# Side-chain substitutions in a minibinder for a DUF1076 protein

The target is a DUF1076 domain-containing protein from Enterobacteriaceae.

Target sequence: MPGLISYVSSASFVNEMMELRQQVMEGQIGGFLLGGERVRVSYMPDTGRFLAESEGQGRVYAELLNIAFNDGVNVLRNRILSALPGMGGRNSLQEKISECAFTVDIEKLQCPGDALQCPITLEQPEKGVFVKNSDGSDVCTLFDAAAFSRLTGEDLPHPLTREPITASIIVKHEECIYDDTRGNFVIKGN

Starting binder sequence: DDDYFETEEEFFRALRRAVKKVLPDLSERVVDAFMSFLKRLAKKSKRARPIIRFLYEVLKFYAAQ

Predicted starting complex, target first:
């Protein structure tokens, strides 16, 4: 097993973290000693993700290392929110989804029935949310609000485009209309 | 280097700034509650202090990207 390290805060830590991440990716490092706890870490080429693991108190260090190595800002947000009493464990994306969620009414949406099928659940949602395919797209897809909310809590990409999910792609249903020519929901005025 | 802190309050102020920089969409209420939670944890657990320091390092890593 290549080196285990213990480290302290310094101006060079950011540069050391990038080098260490690269060394884990290349197989030169398989673990760290963080705060006296052993944390195993590996790179999974199939997914392009790192996995840090530990036991006992080391699990918190492993979680933070997973966040650092995997660009896990959403995971960090969710962990912060879940640690706070009365916050409900929601992140800002989940709050935006809740704000934009609506009760799906077939008669008011005036679209073919298959346009109401959520790509995650494969069912028509009772509570839905429209999500743009990307920040630069005017095409929207209807998702089950709860299913899409869970997906953002897991820091997973957009199910159809594999692009990062941001608050800007979550829109209110009043902004959307079904375009018969394109066969998609679209942002009005585009 | 801004990693040197003369007091615990200086450290937590820096930590708060890092949280806001990395997670700017968190409300002030959430950030304040989280900071209060971390301060209580640091008072009650000596083992929590190095964890909170590592959290700060992770946030600085993100803020520098």
């Amino acid at each position: 097993m290549p080196g285990l390290i213990s480290y302290v805060s310094s101006a060079s830590f950011v540069n050391e973290m990038m080098e260490l991440r690269q060394q884990v990716m290349e197989g030169q490092i398989g673990g760290f000693l963080l705060g006296g706890e052993r944390v195993r870490v590996s790179y999974m080429p199939d997914t392009g993700r790192f996995l840090a693991e530990s036991e006992g108190q080391g699990r918190v260090y492993a979680e933070l290392l997973n966040i650092a190595f995997n660009d896990g800002v959403n995971v960090l947000r969710n962990r912060i929110l879940s640690a706070l009493p009365g916050m409900g464990g929601r992140n800002s994306l989940q709050e935006k989804i809740s704000e934009c969620a609506f009760t799906v009414d077939i008669e008011k949406l005036q679209c073919p029935g298959d346009a109401l099928q959520c790509p995650i659940t494969l069912e028509q949602p009772e509570k839905g949310v429209f999500v743009k395919n990307s920040d630069g797209s005017d095409v929207c897809t209807l998702f089950d609000a709860a299913a899409f909310s869970r997906l953002t809590g897991e820091d997973l990409p957009h199910p159809l485009t594999r692009e990062p999910i941001t608050a800007s792609i979550i829109v209110k249903h009043e902004e959307c209309i079904y375009d018969d020519t394109r066969g998609n929901f679209v942002i009005k005025g585009n | 280097d801004d990693d040197y802190f003369e007091t615990e309050e200086e450290f937590f102020r820096a930590l708060r700034r890092a949280v806001k920089k990395v997670l700017p969409d968190l409300s002030e209420r959430v950030v304040d509650a989280f900071m209060s939670f971390l301060k209580r944890l640091a008072k009650k657990s000596k083992r929590a202090r190095p964890i909170i320091r590592f959290l700060y390092e992770v946030l600085k890593f993100y803020a520098a990207q």

All structures and binding effects described here are computed predictions, not measurements.

## Around target Leu84 and Tyr61

The first variant changes binder alanine 33 to glutamate and lysine 60 to valine, and predicted binding stays put. In helix 2, Glu33 rests against target Leu84 as the alanine does. In helix 3, Val60 sits against target Val14, which the lysine only grazes. The binder shifts on the target without a net gain, so the starting sequence remains the working design.

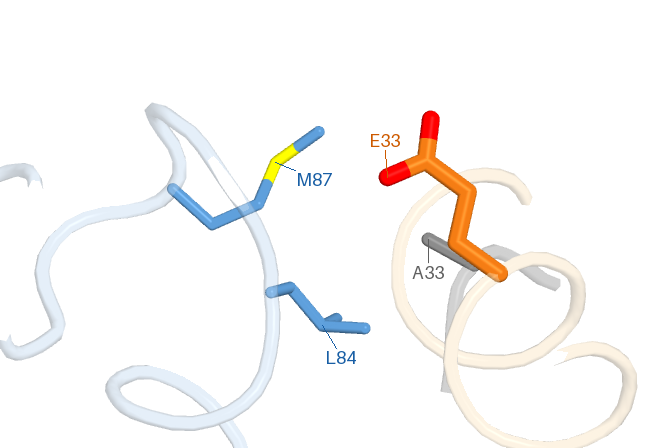
Alanine 33 to glutamate near target Leu84 and Met87, with the old side chain gray, the new one orange and target residues blue. In every panel, a dashed line is a polar contact in that particular model; the description keeps to bonds found in a majority of the models.

With phenylalanine 54 to tryptophan, the modelled complex seems far more loosely bound. Phe54, in helix 3, nestles among target Leu34, Tyr61 and Leu64. Tryptophan keeps Leu34 but trades the other two for Phe13 and Leu65. The binder moves, and its Ile51 loses a backbone hydrogen bond to target Tyr61. The larger ring probably cannot fit without displacing the helix, and Phe54 stays.

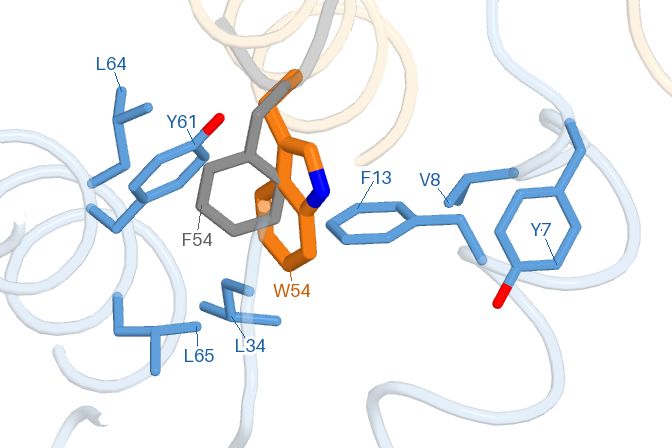
Phenylalanine 54 to tryptophan among target Phe13, Leu34, Tyr61, Leu64 and Leu65.

With leucine 26 to asparagine and leucine 59 to phenylalanine, the binder is predicted to rank far below the working design. No reliable bound arrangement emerges. Loop residue Leu26 lightly touches target Arg77, Ile80 and Leu81, while Leu59 in helix 3 brushes target Leu76. Such sparse contacts do not explain the loss, and neither substitution can be singled out. Both leucines are retained.

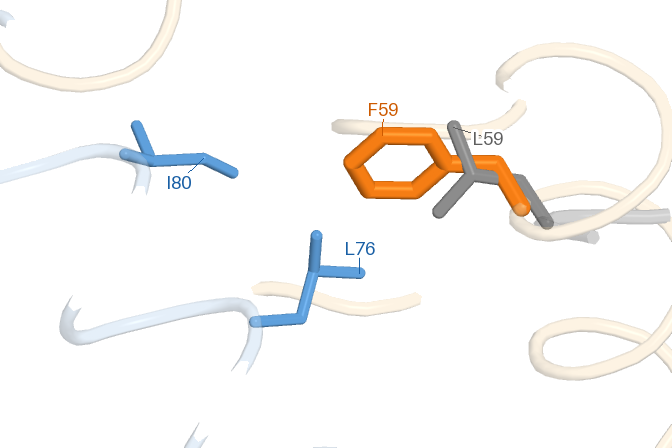
Leucine 59 to phenylalanine, overlaid on the earlier design's pose, near target Leu76 and Ile80.

In the alanine 33 to glycine variant, the predicted bond with the target is about as strong as in the working design. Removing the methyl group leaves only a faint contact with target Leu84, which suggests that this side chain contributes little. Ala33 stays.

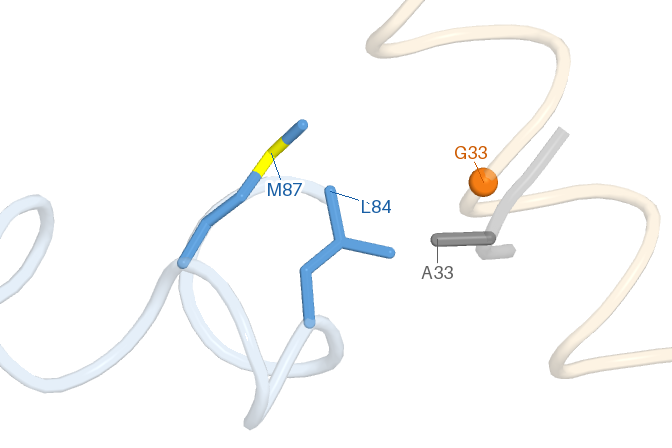
Alanine 33 to glycine beside target Leu84 and Met87.

## The target helix bearing Arg77 and Ile80

The computed grip of the aspartate 25 to glutamate variant neither tightens nor loosens. Both acids form a salt bridge from the binder's loop to target Arg77, and the longer glutamate also lies against that arginine. The charge pair apparently accommodates either length, and the working design keeps Asp25.

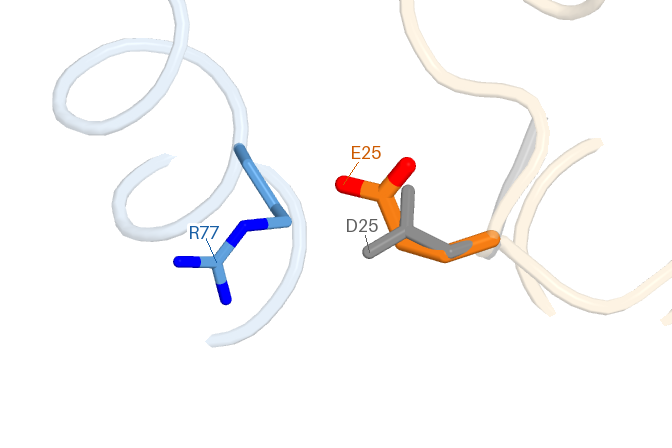
Aspartate 25 to glutamate at target Arg77, with the old binder overlaid on the new pose.

Given phenylalanine 34 to histidine, predicted binding drops sharply. Binder Phe34, in helix 2, covers target Ile80 and Leu84, whereas histidine reaches only Ile80. The binder shifts, and its Leu23 loses target Leu76. A smaller, polar ring is probably a poor partner for these aliphatic side chains, so the phenylalanine remains.

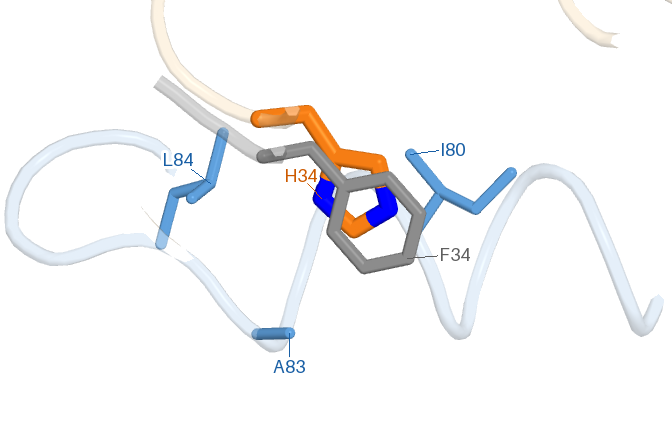
Phenylalanine 34 to histidine against target Ile80, Ala83 and Leu84.

When alanine 33 to threonine is paired with phenylalanine 54 to proline, predicted binding goes far down. The model finds no dependable placement for the binder. Proline is the likelier cause, since it removes the ring that meets target Leu34, Tyr61 and Leu64 and cannot donate a helical backbone hydrogen bond. Threonine, at the position facing target Leu84, is not tested alone. Neither is kept.

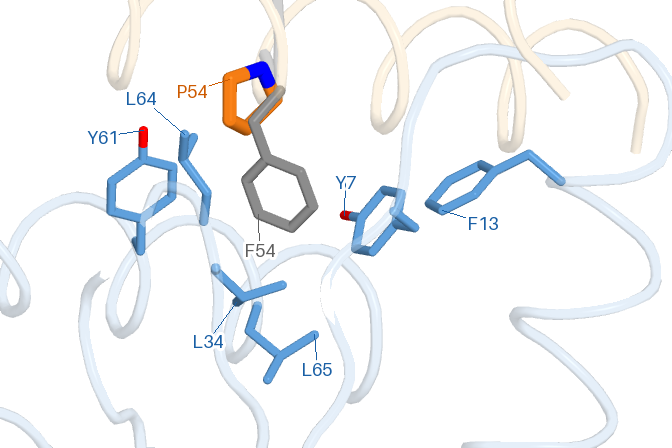
Phenylalanine 54 to proline, overlaid on the earlier design's pose, among target Phe13, Leu34, Tyr61 and Leu64.

With phenylalanine 37 to leucine, the modelled complex seems more tightly bound. Binder Phe37, in helix 2, presses on target Ala83, while leucine makes only light contact with Ala83 and Leu84. The contacts alone do not account for the gain, although a smaller hydrophobic side chain may let the helices settle together more easily. Leu37 enters the working design.

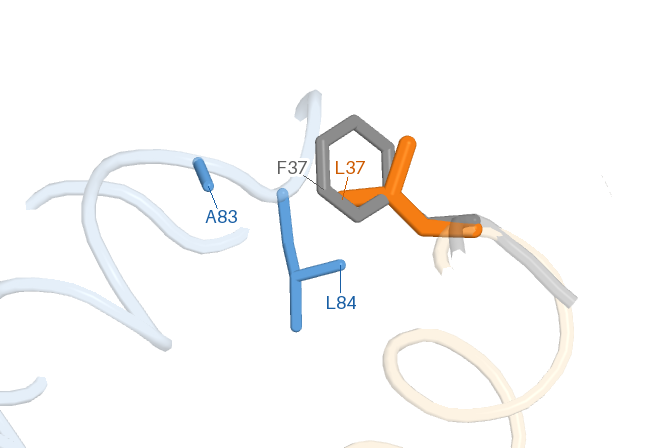
Phenylalanine 37 to leucine beside target Ala83 and Leu84.

## The edges of the interface

With arginine 29 to histidine and phenylalanine 61 to tyrosine, the binder is expected to rank alongside the working design. In helix 2, His29 retains only a trace of the arginine's contact with target Met87. In helix 3, the new tyrosine keeps target Met17 and Met18 and adds Ala68, while binder Glu57 picks up target Val14. The changes may offset each other or may both be minor. Neither is carried forward.

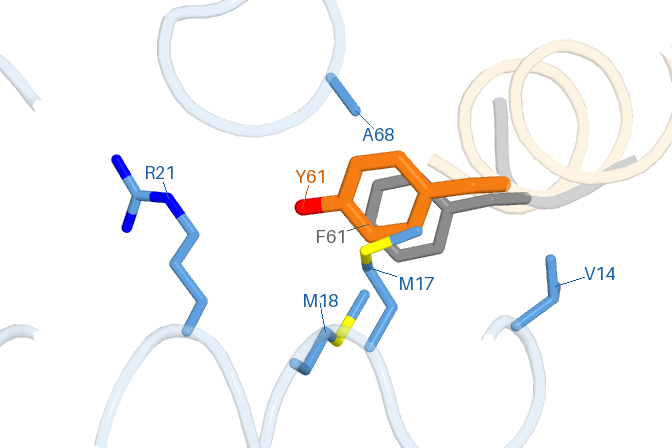
Phenylalanine 61 to tyrosine among target Val14, Met17, Met18, Arg21 and Ala68.

In the variant with valine 22 to alanine and serine 27 to glutamate, the predicted bond is about as strong as in the working design. Shortening residue 22 in helix 1 thins its contact with target Val73, and loop residue 27 has no consistent partner in either form. Binder Asp2 and Asp3 gain contacts with target Val8, Ser9 and Ser10, while packing against target Asp71, Arg77 and Met87 is lost. The working design is unchanged.

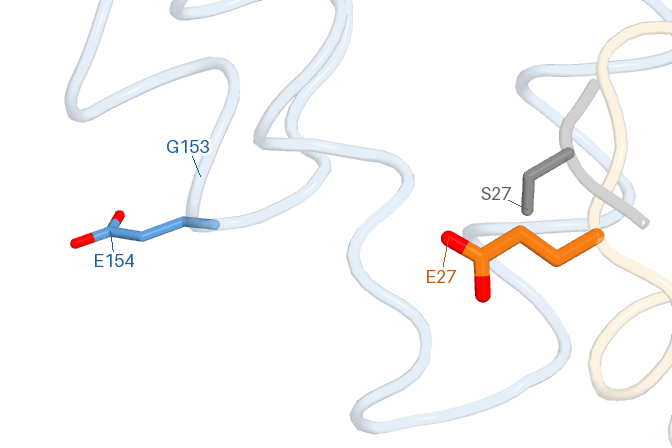
Serine 27 to glutamate with target Gly153 and Glu154.

The computed grip of the variant with proline 50 to asparagine and tyrosine 62 to leucine tightens greatly. Both positions lie in helix 3. Residue 50 only skims target Tyr61, before and after. Tyr62 hydrogen-bonds to the backbone of target Ile67, Asp71 and Gly72 and also contacts Ala68 and Val73, whereas Leu62 rests on Asp71 alone. Elsewhere, binder Arg47 gains a hydrogen bond to the backbone of target Gln57.

A longer list of contacts evidently need not mean better predicted binding. Removing the proline may relax the helix, or the leucine may let it seat better, but the two effects cannot be separated. Asn50 and Leu62 both join the working design.

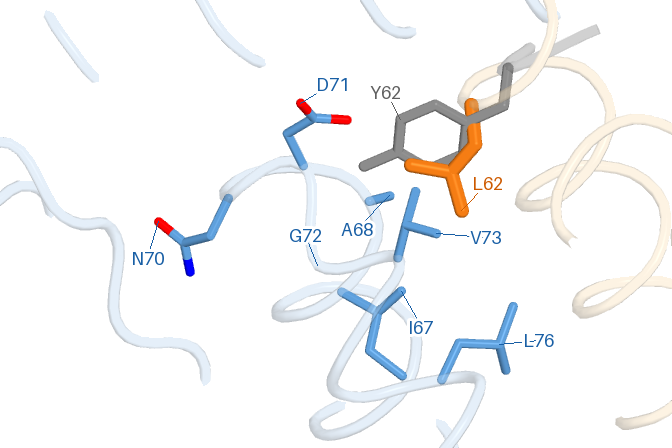
Tyrosine 62 to leucine near target Ile67, Ala68, Asp71, Gly72 and Val73.

Given arginine 47 to lysine, predicted binding stays level. Both side chains extend from helix 3 to lie against target Gln57 and hydrogen-bond to it, the arginine through that residue's backbone. Either long, positive side chain seems adequate, and Arg47 stays.

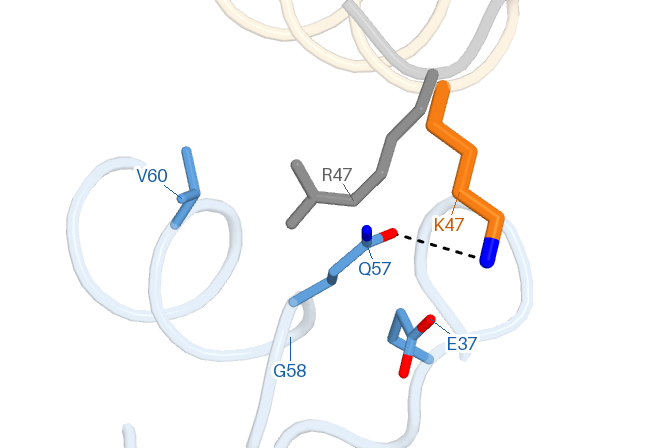
Arginine 47 to lysine near target Glu37, Gln57, Gly58 and Val60.

When asparagine 50 to glycine accompanies leucine 62 to asparagine, predicted binding goes down. Gly50 still just brushes target Tyr61. Asn62 exchanges the leucine's packing on target Asp71 for glancing contacts around it. Binder Val58 gains target Ile67, but binder Arg47 loses its hydrogen bond to target Gln57. Glycine's flexibility or the loss of a nonpolar side chain could be responsible. Asn50 and Leu62 remain.

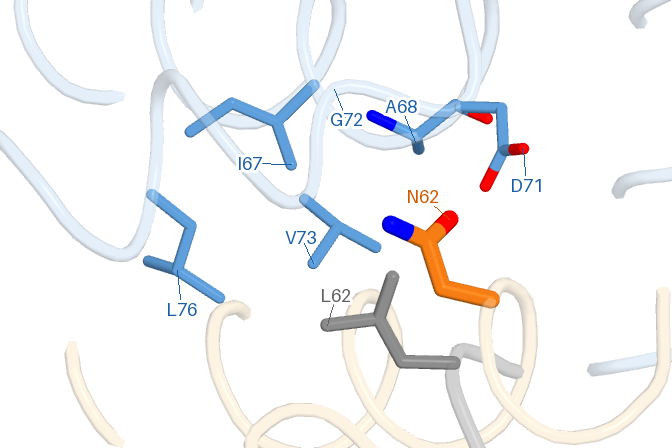
Leucine 62 to asparagine near target Ile67, Ala68, Asp71, Gly72 and Val73.

## Along binder helix 3

With glutamate 57 to asparagine, the modelled complex seems just as tightly bound. Both side chains lean on target Phe13, so the contact appears to need neither the negative charge nor the extra length. The working design keeps Glu57.

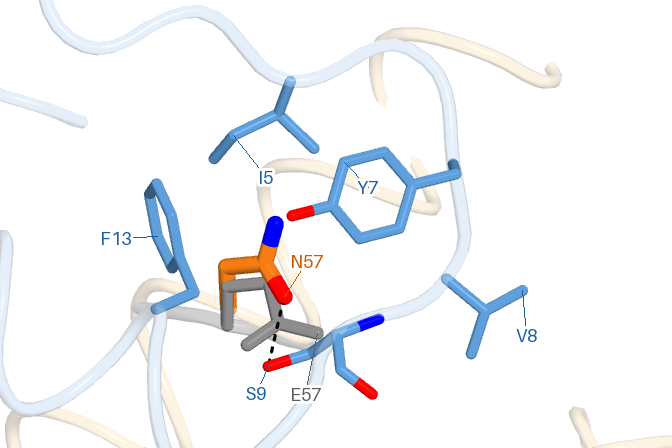
Glutamate 57 to asparagine near target Tyr7, Ser9 and Phe13.

With asparagine 50 to tryptophan and phenylalanine 61 to methionine, the binder is predicted to rank far below the working design. Its position on the target becomes uncertain. Tryptophan adds bulk where Asn50 hardly meets target Tyr61, and methionine replaces a rigid ring lying against target Val14, Met17, Met18 and Ala68. Either could do the damage, and both are dropped.

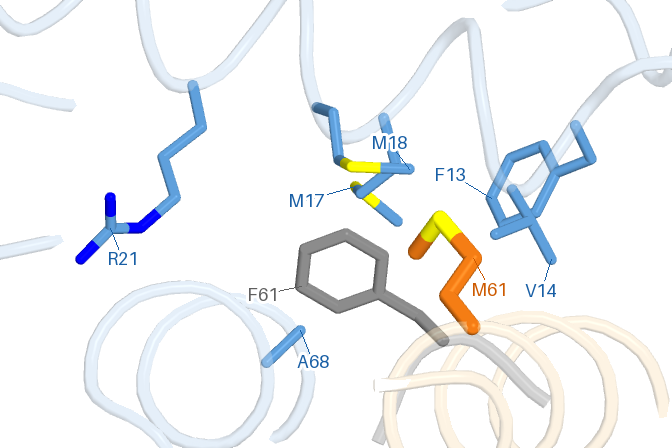
Phenylalanine 61 to methionine, overlaid on the earlier design's pose, among target Val14, Met17, Met18 and Ala68.

In the variant with arginine 47 to phenylalanine and leucine 59 to lysine, the predicted bond is far weaker than in the working design. Again there is no trustworthy docked structure. A phenyl ring cannot supply the arginine's hydrogen bond to target Gln57, and lysine brings a charge to a nonpolar position near target Leu76. Their shares of the loss are unknown, and neither is adopted.

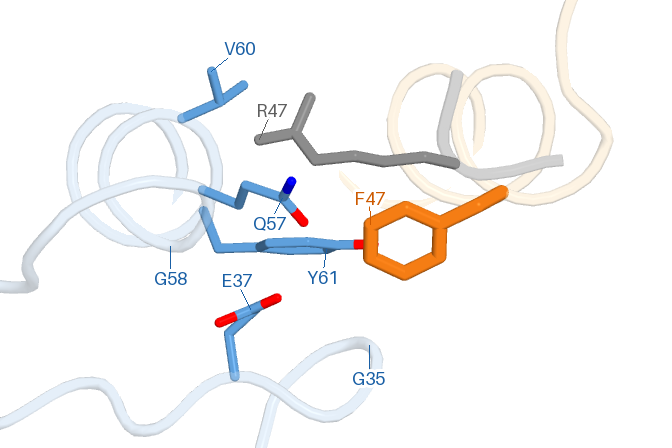
Arginine 47 to phenylalanine, overlaid on the earlier design's pose, near target Glu37, Gln57 and Val60.

The computed grip of the phenylalanine 61 to histidine variant loosens markedly. Histidine holds none of the phenylalanine's contacts with target Val14, Met17, Met18 and Ala68. The binder shifts, also losing contacts with target Phe13, Gln57 and Met87. Since the tyrosine-containing variant holds level, this patch seems to favor a six-membered aromatic ring over a smaller, more polar one. Phe61 stays.

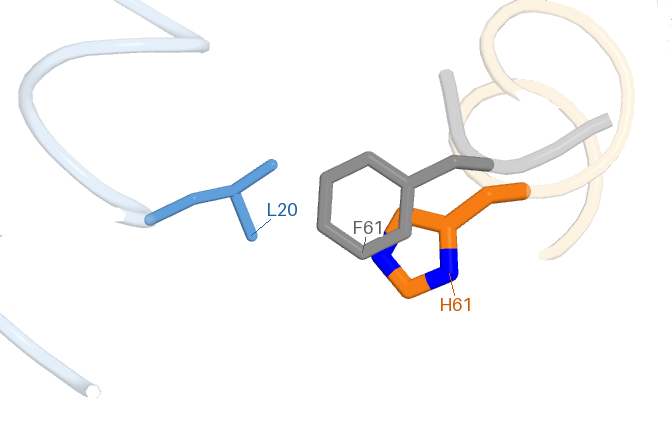
Phenylalanine 61 to histidine with target Leu20, the old binder overlaid on the new pose.

Given leucine 59 to arginine, predicted binding drops steeply. No credible bound position is found, although Leu59 makes only slight contact with target Leu76. The variants carrying phenylalanine or lysine here fare similarly, but only arginine is tested alone. Leucine's size and nonpolar character may be needed to pack the binder's own helices, and it is retained.

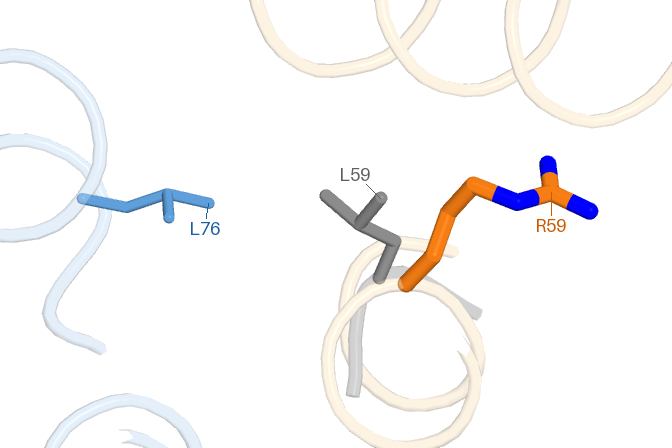
Leucine 59 to arginine, overlaid on the earlier design's pose, near target Leu76.

## What the target favors

The best design overall carries phenylalanine 37 to leucine, proline 50 to asparagine and tyrosine 62 to leucine. It is predicted to bind far better than the starting design, with a confidently modelled interface.

Final binder sequence: DDDYFETEEEFFRALRRAVKKVLPDLSERVVDAFMSLLKRLAKKSKRARNIIRFLYEVLKFLAAQ

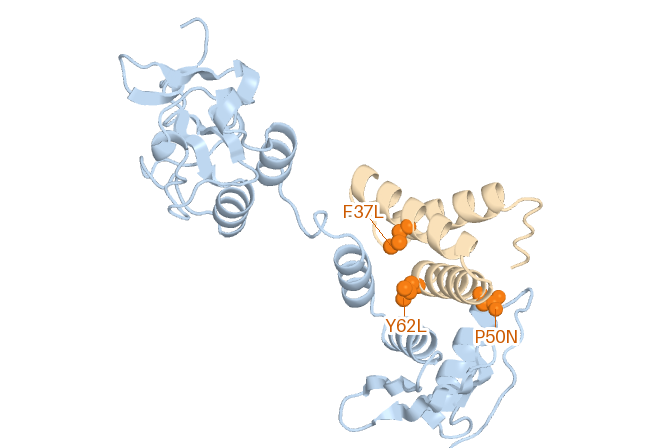
The final complex, with the target pale blue, the binder pale orange and side chains that differ from the start as orange spheres.

The predictions favor a largely hydrophobic binding face anchored by three phenylalanines. Binder Phe54 fits among target Tyr7, Phe13, Leu34, Tyr61 and Leu64. Binder Phe61 covers target Val14, Met17, Met18 and Ala68, where tyrosine also appears acceptable, and binder Phe34 meets target Ile80. Binder Leu23, Ile51, Leu55 and Val58 add aliphatic contacts, though they are not varied here.

Around these anchors, the models prefer leucine at binder position 37, keep leucine at 59, and favor Asn50 and Leu62 as a pair. At the polar margins, either acid at binder position 25 pairs with target Arg77, and arginine or lysine at 47 serves target Gln57. Binder positions 33 and 57 tolerate some variation.

The predictions argue against histidine at binder positions 34 and 61, tryptophan and probably proline at 54, and arginine at 59, even though that position scarcely reaches the target.